Client: What is the target?

Consultant: A WD40 domain-containing protein from Compsopogon caeruleus, annotated as anaphase-promoting complex subunit 4.

Client: Here are the sequences.

Target: MVSHLCHSETLNSRRTVLFQEEFTFEDPSEGELQHHENNDPNSEHDRYWSNSGRSYYAAKSGNVSLREKENTLNTSEIQRVLLYGWSSSGRYIASLDQHFNDTVWIWNLRSSTPTAVLRHRHPVLDAQWDPFHERLAICTGQGTIFFWTPRASSCVDIPWKSFQASTLAWSPLGGILLARGRTSHLFLYVDLP

Starting 81-residue minibinder: SMYIMVFAFAVNNRGKISVYVADGDKTYRFSSYDADDLFQQVVDEFPDLPDFVIDEVRANIDEAEAEAREIVANGGGPDDD

Structure prediction before any mutation:
């Protein structure tokens, strides 16, 4: 392959969908599970995000500037693009420019432009392709797991307040995603018919 | 459709190891000073866990036991209750 993966500062909306991580304070009836306090006596950080609410990807199109001002970037830094490998079919590749480490780019090999750009509110700590489906799992060290497929993107909020995903692993038999946090939390995702 | 189980692992200042499980709307707590006993309590309650999950649970219980040994060897820490 001789393609160059250009992580542009702007997007062409015709071929690329920008998915921006957003959080909404939903009607309390939708987020009732958040009312059971699992006490963390040392945490004052849960006050704002312990309210009922939902994470989602807002899809954006049109000309979108991905970056604010960057005229202070140090040219002595070695720029690295991190590759998350190929989707199970080999059709998609995922990447991240380490200077903008909150953003995952999805490329279709048949195109010179990315098919999706997934922008998060925190740095991406891990991303792993499902071994059997066209599905990428992403974590950002917070309590949300993100998924991208060619047809849809989604966020899954973990109902365990203190869980913060730092690494991911798919079962080699498929259908189960393991998400590990700082206190060795396990998260099981099972595809049901 | 999606199903979520969460496991959390903790060690107190006296070297007691705990596993917390959130399985849908149900929560469970298992505790022991012995890693093998703790693991058996978990698998007795959840006998049908896939091998991928069982192996990860075992690895984390063993890691918690190692931490518990460090805590006890250092004379314990502040009371965690």
């Amino acid at each position: 392959m001789v393609s160059h993966l250009c992580h542009s500062e702007t997007l062409n909306s015709r071929r690329t969908v920008l998915f921006q991580e957003e959080f909404t304070f939903e009607d309390p009836s939708e987020g009732e599970l958040q009312h059971h306090e699992n006490n963390d006596p040392n945490s004052e950080h849960d006050r704002y995000w312990s309210n009922s609410g939902r994470s989602y990807y807002a899809a954006k199109s049109g000309n979108v500037s991905l970056r604010e001002k960057e005229n202070t970037l140090n040219t002595s830094e070695i720029q690295r693009v991190l590759l998350y490998g190929w989707s199970s079919s080999g059709r998609y590749i995922a990447s991240l420019d380490q200077h903008f480490n909150d953003t995952v780019w999805i490329w279709n090999l048949r195109s010179s432009t990315p098919t999706a750009v997934l922008r998060h509110r925190h740095p991406v700590l891990d991303a792993q392709w499902d071994p059997f489906h066209e599905r990428l799992a992403i974590c950002t060290g917070q309590g949300t797991i993100f998924f991208w497929t060619p047809r849809a993107s989604s966020c899954v909020d973990i109902p365990w307040k203190s869980f913060q995903a730092s690494t991911l692993a798919w079962s080699p038999l498929g259908g189960i995603l393991l998400a590990r946090g700082r206190t060795s939390h396990l998260f099981l995702y099972v595809d049901l018919p | 459709s999606m199903y979520i189980m969460v496991f959390a692992f903790a060690v107190n200042n006296r070297g007691k190891i705990s596993v917390y499980v959130a399985d849908g709307d149900k929560t469970y707590r298992f505790s022991s000073y012995d890693a093998d006993d703790l693991f058996q309590q978990v698998v007795d309650e959840f006998p049908d866990l896939p091998d991928f999950v069982i192996d990860e649970v075992r690895a984390n219980i063993d890691e918690a036991e190692a931490e518990a040994r460090e805590i006890v060897a250092n004379g314990g820490g502040p009371d965690d209750d």

Where is the site?

Consultant: It lies along the target's strand from Ser184 to Tyr189 and on neighbouring strands and loops, facing the binder's first strand and second helix. All structures and binding effects here are computed, not measured.

Client: What does mutating the binder's alanine 8 to leucine do?

Consultant: Predicted binding is unchanged. Ala8, in the first strand, rests against the target's Trp160. Leucine also reaches Thr183, to no evident benefit, so the starting design remains the current lead.

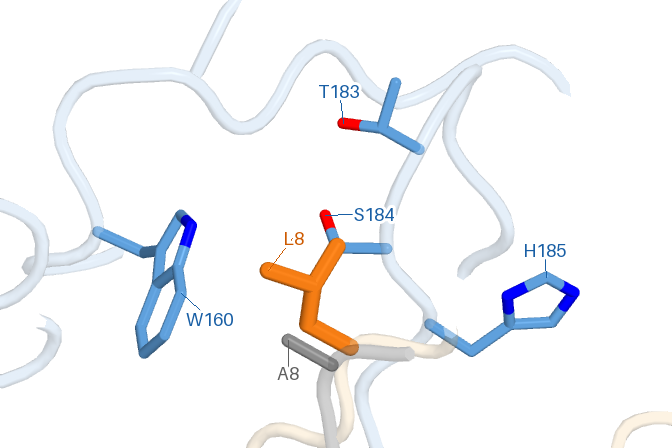
Alanine 8 to leucine, with the old side chain gray, the new one orange, and target residues including Trp160 and Thr183 blue. These views use one predicted model apiece and draw its polar contacts as dashes; the text counts only contacts that most of the models share.

Client: And phenylalanine 9 to glutamine?

Consultant: Predicted affinity falls, and the mutation is dropped. Phe9 lies against the target's Leu186, whereas the glutamine variant cannot be placed reliably. Losing a hydrophobic ring is a plausible cause.

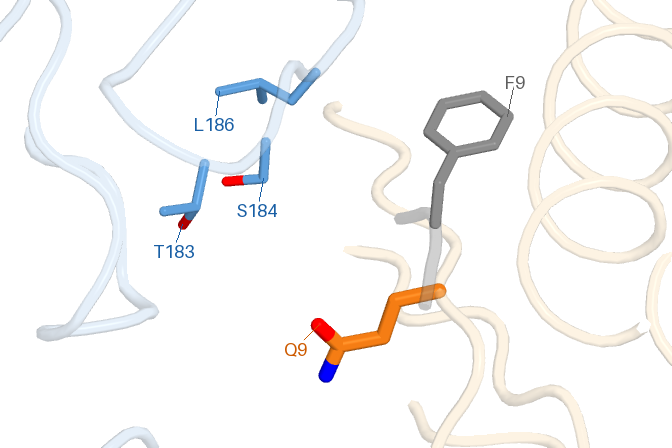
Phenylalanine 9 to glutamine, near the target's Thr183, Ser184 and Leu186.

Client: Phenylalanine 7 to tyrosine?

Consultant: It underperforms in silico. Phe7 only grazes the target's Ser184, His185 and Leu186. Tyr7 forms a backbone hydrogen bond with His185 and meets Phe187, and contacts appear elsewhere too. These gains do not explain the decline. Phenylalanine stays.

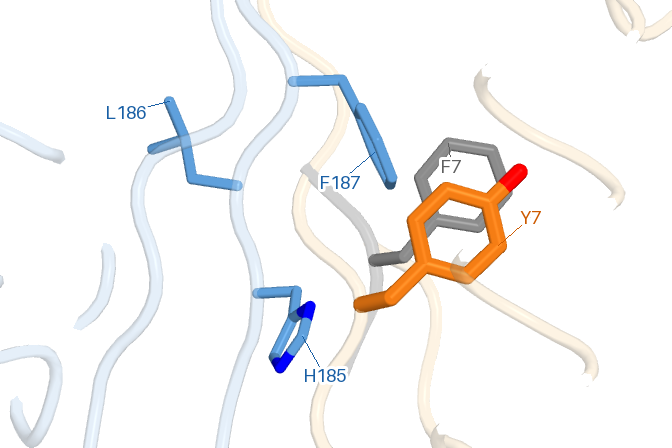
Phenylalanine 7 to tyrosine, beside the target's His185, Leu186 and Phe187.

Client: What about valine 53 to alanine, in the second helix?

Consultant: That is predicted to be harmless, though no improvement, so valine stays. Both residues touch the target's Leu188, suggesting that a small side chain suffices.

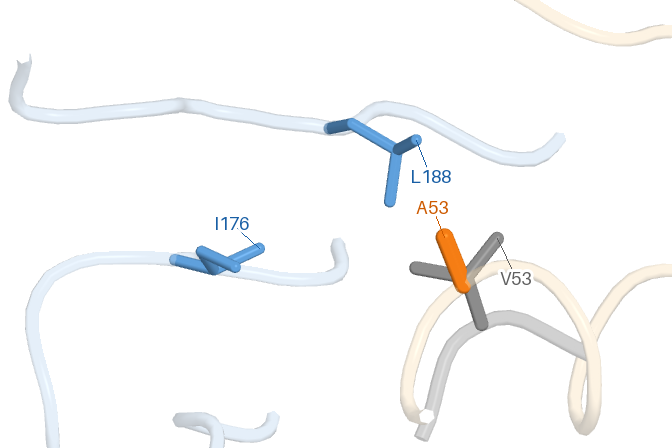
Valine 53 to alanine, with the target's Ile176 and Leu188.

Client: Methionine 2 to isoleucine?

Consultant: This is a better predicted binder and becomes the current lead. Met2, just before the first strand, touches the target's Tyr189; isoleucine instead meets the hydrophobic Leu188 and Val190.

The binder also shifts. Its Val6, Phe9 and Phe52 gain contact with the target's Leu186, His185 and Phe187 respectively, while its Ala8 and Tyr20 leave Trp160. The benefit may come from the new local fit, the repositioning, or both.

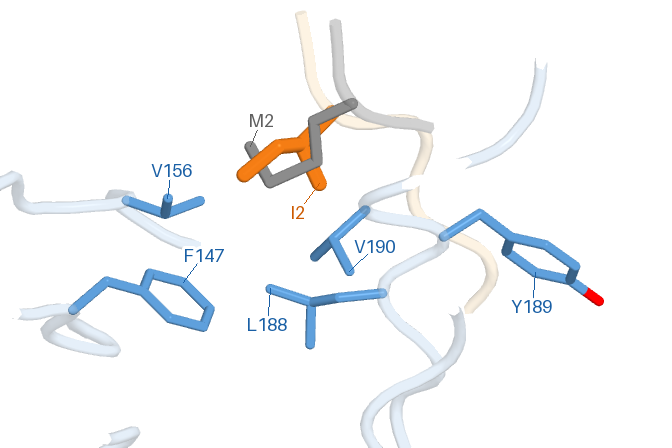
Methionine 2 to isoleucine, near the target's Leu188, Tyr189 and Val190.

Client: Next door, tyrosine 3 to glutamate?

Consultant: Predicted affinity falls sharply, so tyrosine stays. Tyr3 makes a backbone hydrogen bond with the target's Tyr189 and lies against both Tyr189 and Leu192. Glutamate keeps the bond but loses that packing, perhaps because a short acidic side chain covers nonpolar surface poorly. The binder's Phe9 also loses His185, although its Val53 gains Ile176.

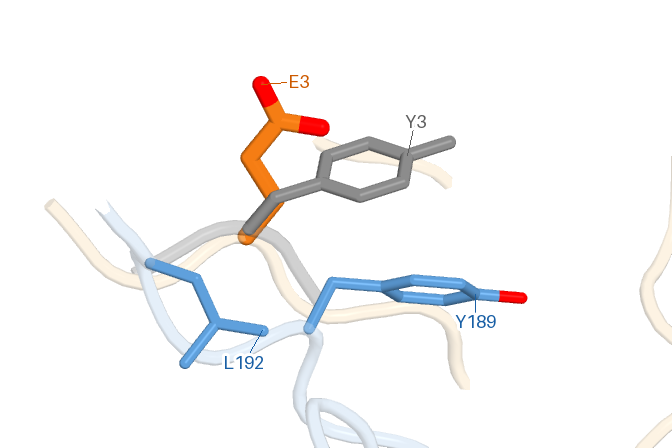
Tyrosine 3 to glutamate, beside the target's Tyr189 and Leu192.

Client: Isoleucine 2 to tyrosine?

Consultant: It performs about equally in silico. The ring keeps isoleucine's contacts with the target's Leu188 and Val190 and adds Phe147 and Val156. Covering the first pair may be enough, and the current lead keeps isoleucine.

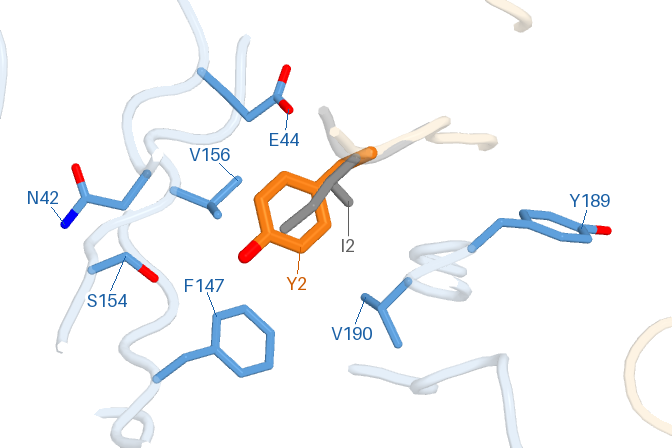
Isoleucine 2 to tyrosine, among target residues including Phe147, Val156 and Val190.

Client: Valine 53 to arginine?

Consultant: This is a far poorer predicted binder and is discarded. In the current lead, Val53 sits against the target's Phe187; with arginine, no dependable binding arrangement emerges. Since alanine was tolerated earlier, added bulk or charge on this hydrophobic surface is the likely problem.

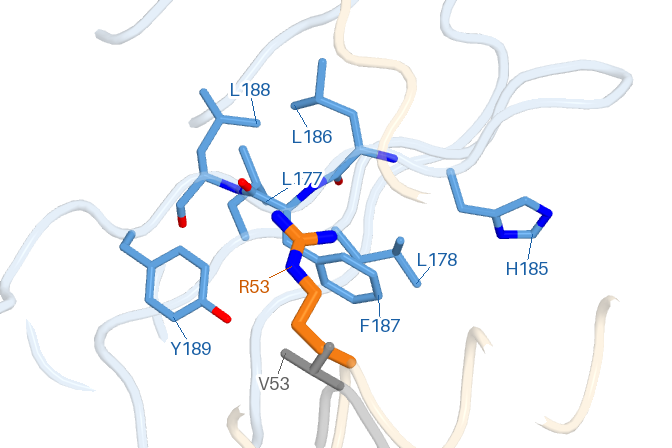
Valine 53 to arginine, with the variant laid onto the earlier pose near the target's Leu178, Phe187 and Leu188.

Client: Leucine 49 to phenylalanine?

Consultant: It is predicted to be very harmful, so leucine stays. Leu49, in the loop before the second helix, only brushes the target's Tyr189, and the variant's placement is uncertain. The contacts offer no explanation, though a rigid ring might disturb the loop.

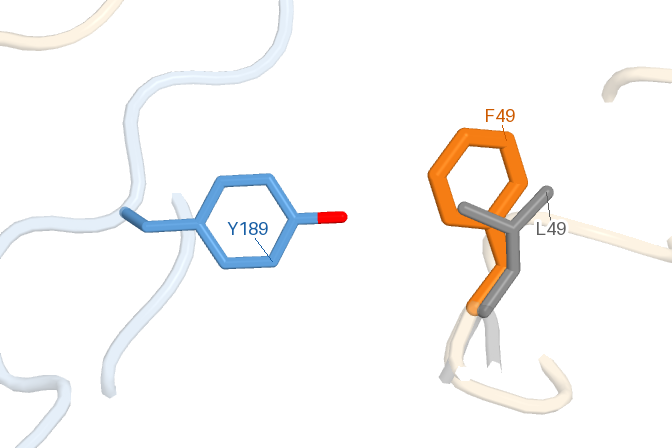
Leucine 49 to phenylalanine, with the variant laid onto the earlier pose beside the target's Tyr189.

Client: Alanine 8 to aspartate?

Consultant: Predicted affinity rises, making this the current lead. Ala8 by now simply touches the target's Ser184. Aspartate hydrogen bonds to Thr183 and Ser184 and nestles against Thr183. Leucine reached Thr183 earlier without benefit, so these hydroxyl-bearing residues seem to reward a polar partner more than bulk.

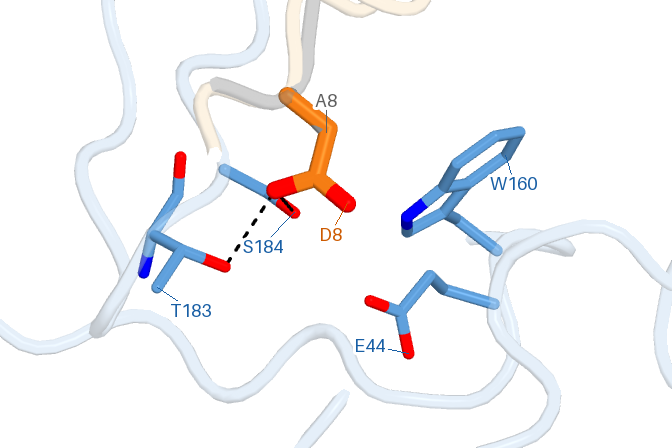
Alanine 8 to aspartate, near the target's Trp160, Thr183 and Ser184.

Client: Phenylalanine 52 to tyrosine?

Consultant: Predicted binding is reduced, and phenylalanine is retained. From the second helix, Phe52 fits among the target's Ala169, Trp170, Ser171, Pro172, Ile176, Leu178 and Phe187. Tyrosine loses Ala169, Trp170 and Phe187, suggesting that its hydroxyl keeps the ring from settling into this largely nonpolar pocket. Gains elsewhere, including a salt bridge from the binder's Asp8 to the target's Arg47, do not compensate.

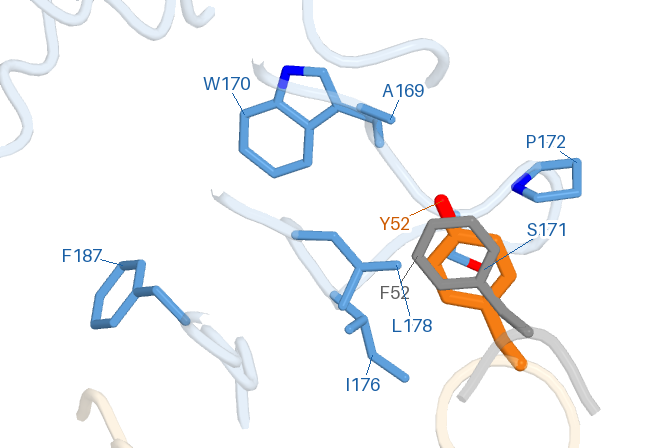
Phenylalanine 52 to tyrosine, among target residues including Ala169, Trp170, Ile176 and Phe187.

Client: Glutamate 56 to leucine, along the same helix?

Consultant: It underperforms badly in silico and is set aside. Glu56 lies against the target's Leu178 and Phe187, forms a salt bridge with Arg180 and hydrogen bonds to His185. Leucine preserves only the packing. The binder shifts, gaining contact with Trp160, while its Asp8, Pro50 and Phe52 lose the target's Ser184, Ile176 and Trp170 respectively. The carboxylate probably helps hold the helix in position.

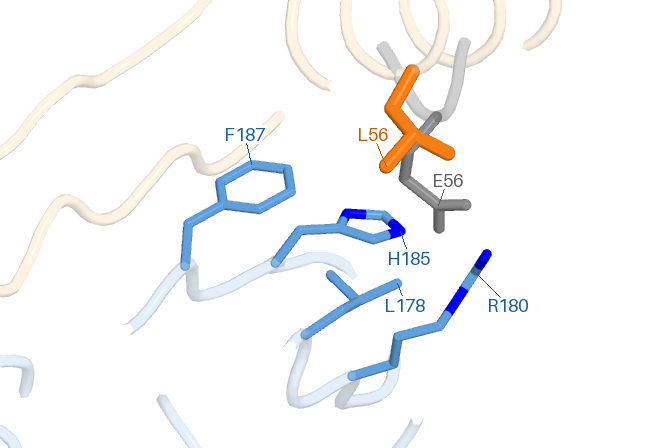
Glutamate 56 to leucine, with the target's Leu178, Arg180, His185 and Phe187.

Client: Valine 6 to leucine?

Consultant: Predicted binding is improved, and this becomes the current lead. Val6, in the first strand, touches the target's Trp160 and Leu186. Leucine keeps both and extends to Phe163 and Ser184, apparently filling a mostly hydrophobic space more completely. The binder's Pro50 also gains contact with the target's Tyr189.

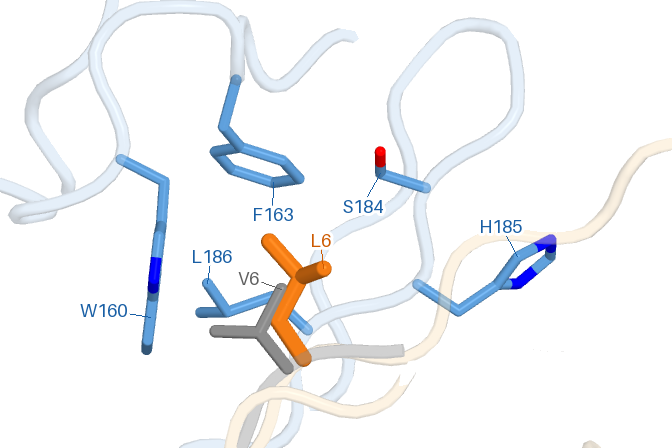
Valine 6 to leucine, among the target's Trp160, Phe163, Ser184 and Leu186.

Client: Tyrosine 3 to lysine?

Consultant: Predicted affinity holds steady, and tyrosine stays. Lysine preserves the backbone bond to the target's Tyr189 and, unlike glutamate, the packing against Tyr189 and Leu192. Its long hydrocarbon stem can apparently stand in for the ring.

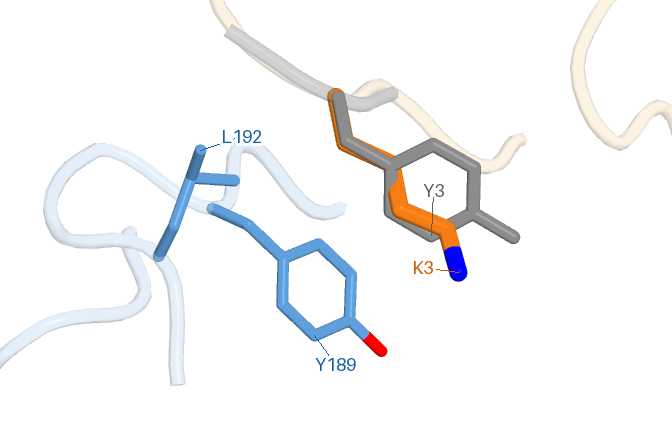
Tyrosine 3 to lysine, with the old binder laid onto the new pose beside the target's Tyr189 and Leu192.

Client: Threonine 27 to arginine?

Consultant: The mutation is predicted to be neutral and is not kept. Thr27, in the third strand, has no consistent target contact. Arginine hydrogen bonds to the target's Tyr48, but such a peripheral bond may gain little over bonding to water.

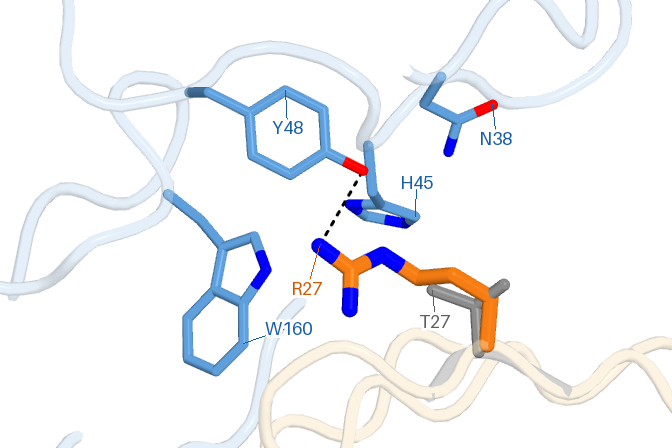
Threonine 27 to arginine, with the old binder laid onto the new pose near the target's His45, Tyr48 and Trp160.

Client: Leucine 49 to glutamate?

Consultant: Predicted binding is unchanged, so leucine stays. Glutamate turns a glancing contact with the target's Tyr189 into a hydrogen bond, but the binder's Pro50 stops touching that ring. The two effects may cancel.

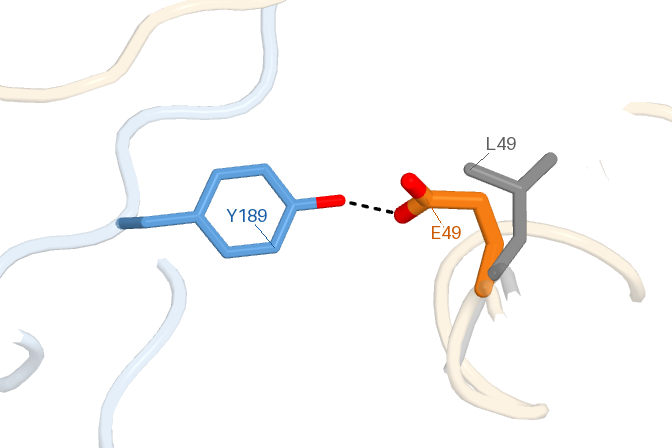
Leucine 49 to glutamate, beside the target's Tyr189.

Client: Which design is best overall?

Consultant: The one combining methionine 2 to isoleucine, alanine 8 to aspartate and valine 6 to leucine. It is a far better predicted binder than the start, with a confidently modelled interface.

Final sequence: SIYIMLFDFAVNNRGKISVYVADGDKTYRFSSYDADDLFQQVVDEFPDLPDFVIDEVRANIDEAEAEAREIVANGGGPDDD

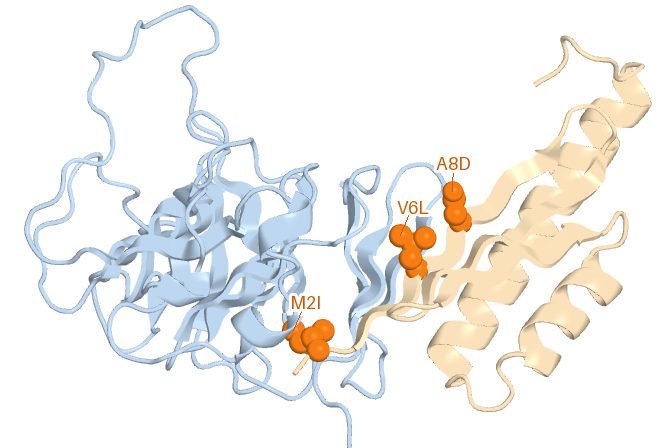
The whole final complex, with the target pale blue, the binder pale orange, and side chains that differ from the start as orange spheres.

Client: So what does this target want from a binder?

Consultant: The predictions favor an edge-to-edge strand pairing, with binder residues 3, 5, 7 and 9 making backbone hydrogen bonds to the target's Tyr189, Phe187, His185 and Thr183. Along that strand, they favor isoleucine or tyrosine at 2 against the target's Leu188 and Val190, tyrosine or lysine at 3 over Tyr189 and Leu192, leucine at 6 reaching Trp160 and Phe163, aspartate at 8 bonding to Thr183, and phenylalanines at 7 and 9.

On the binder's helix, they favor phenylalanine at 52 in the pocket around the target's Trp170 and Ile176, a small nonpolar residue at 53, and glutamate at 56 to engage Arg180 and His185.

They argue against glutamate at binder position 3, tyrosine at 7 or 52, glutamine at 9, phenylalanine at 49, arginine at 53 and leucine at 56. Extra contacts alone, especially at the rim, do not reliably raise predicted affinity.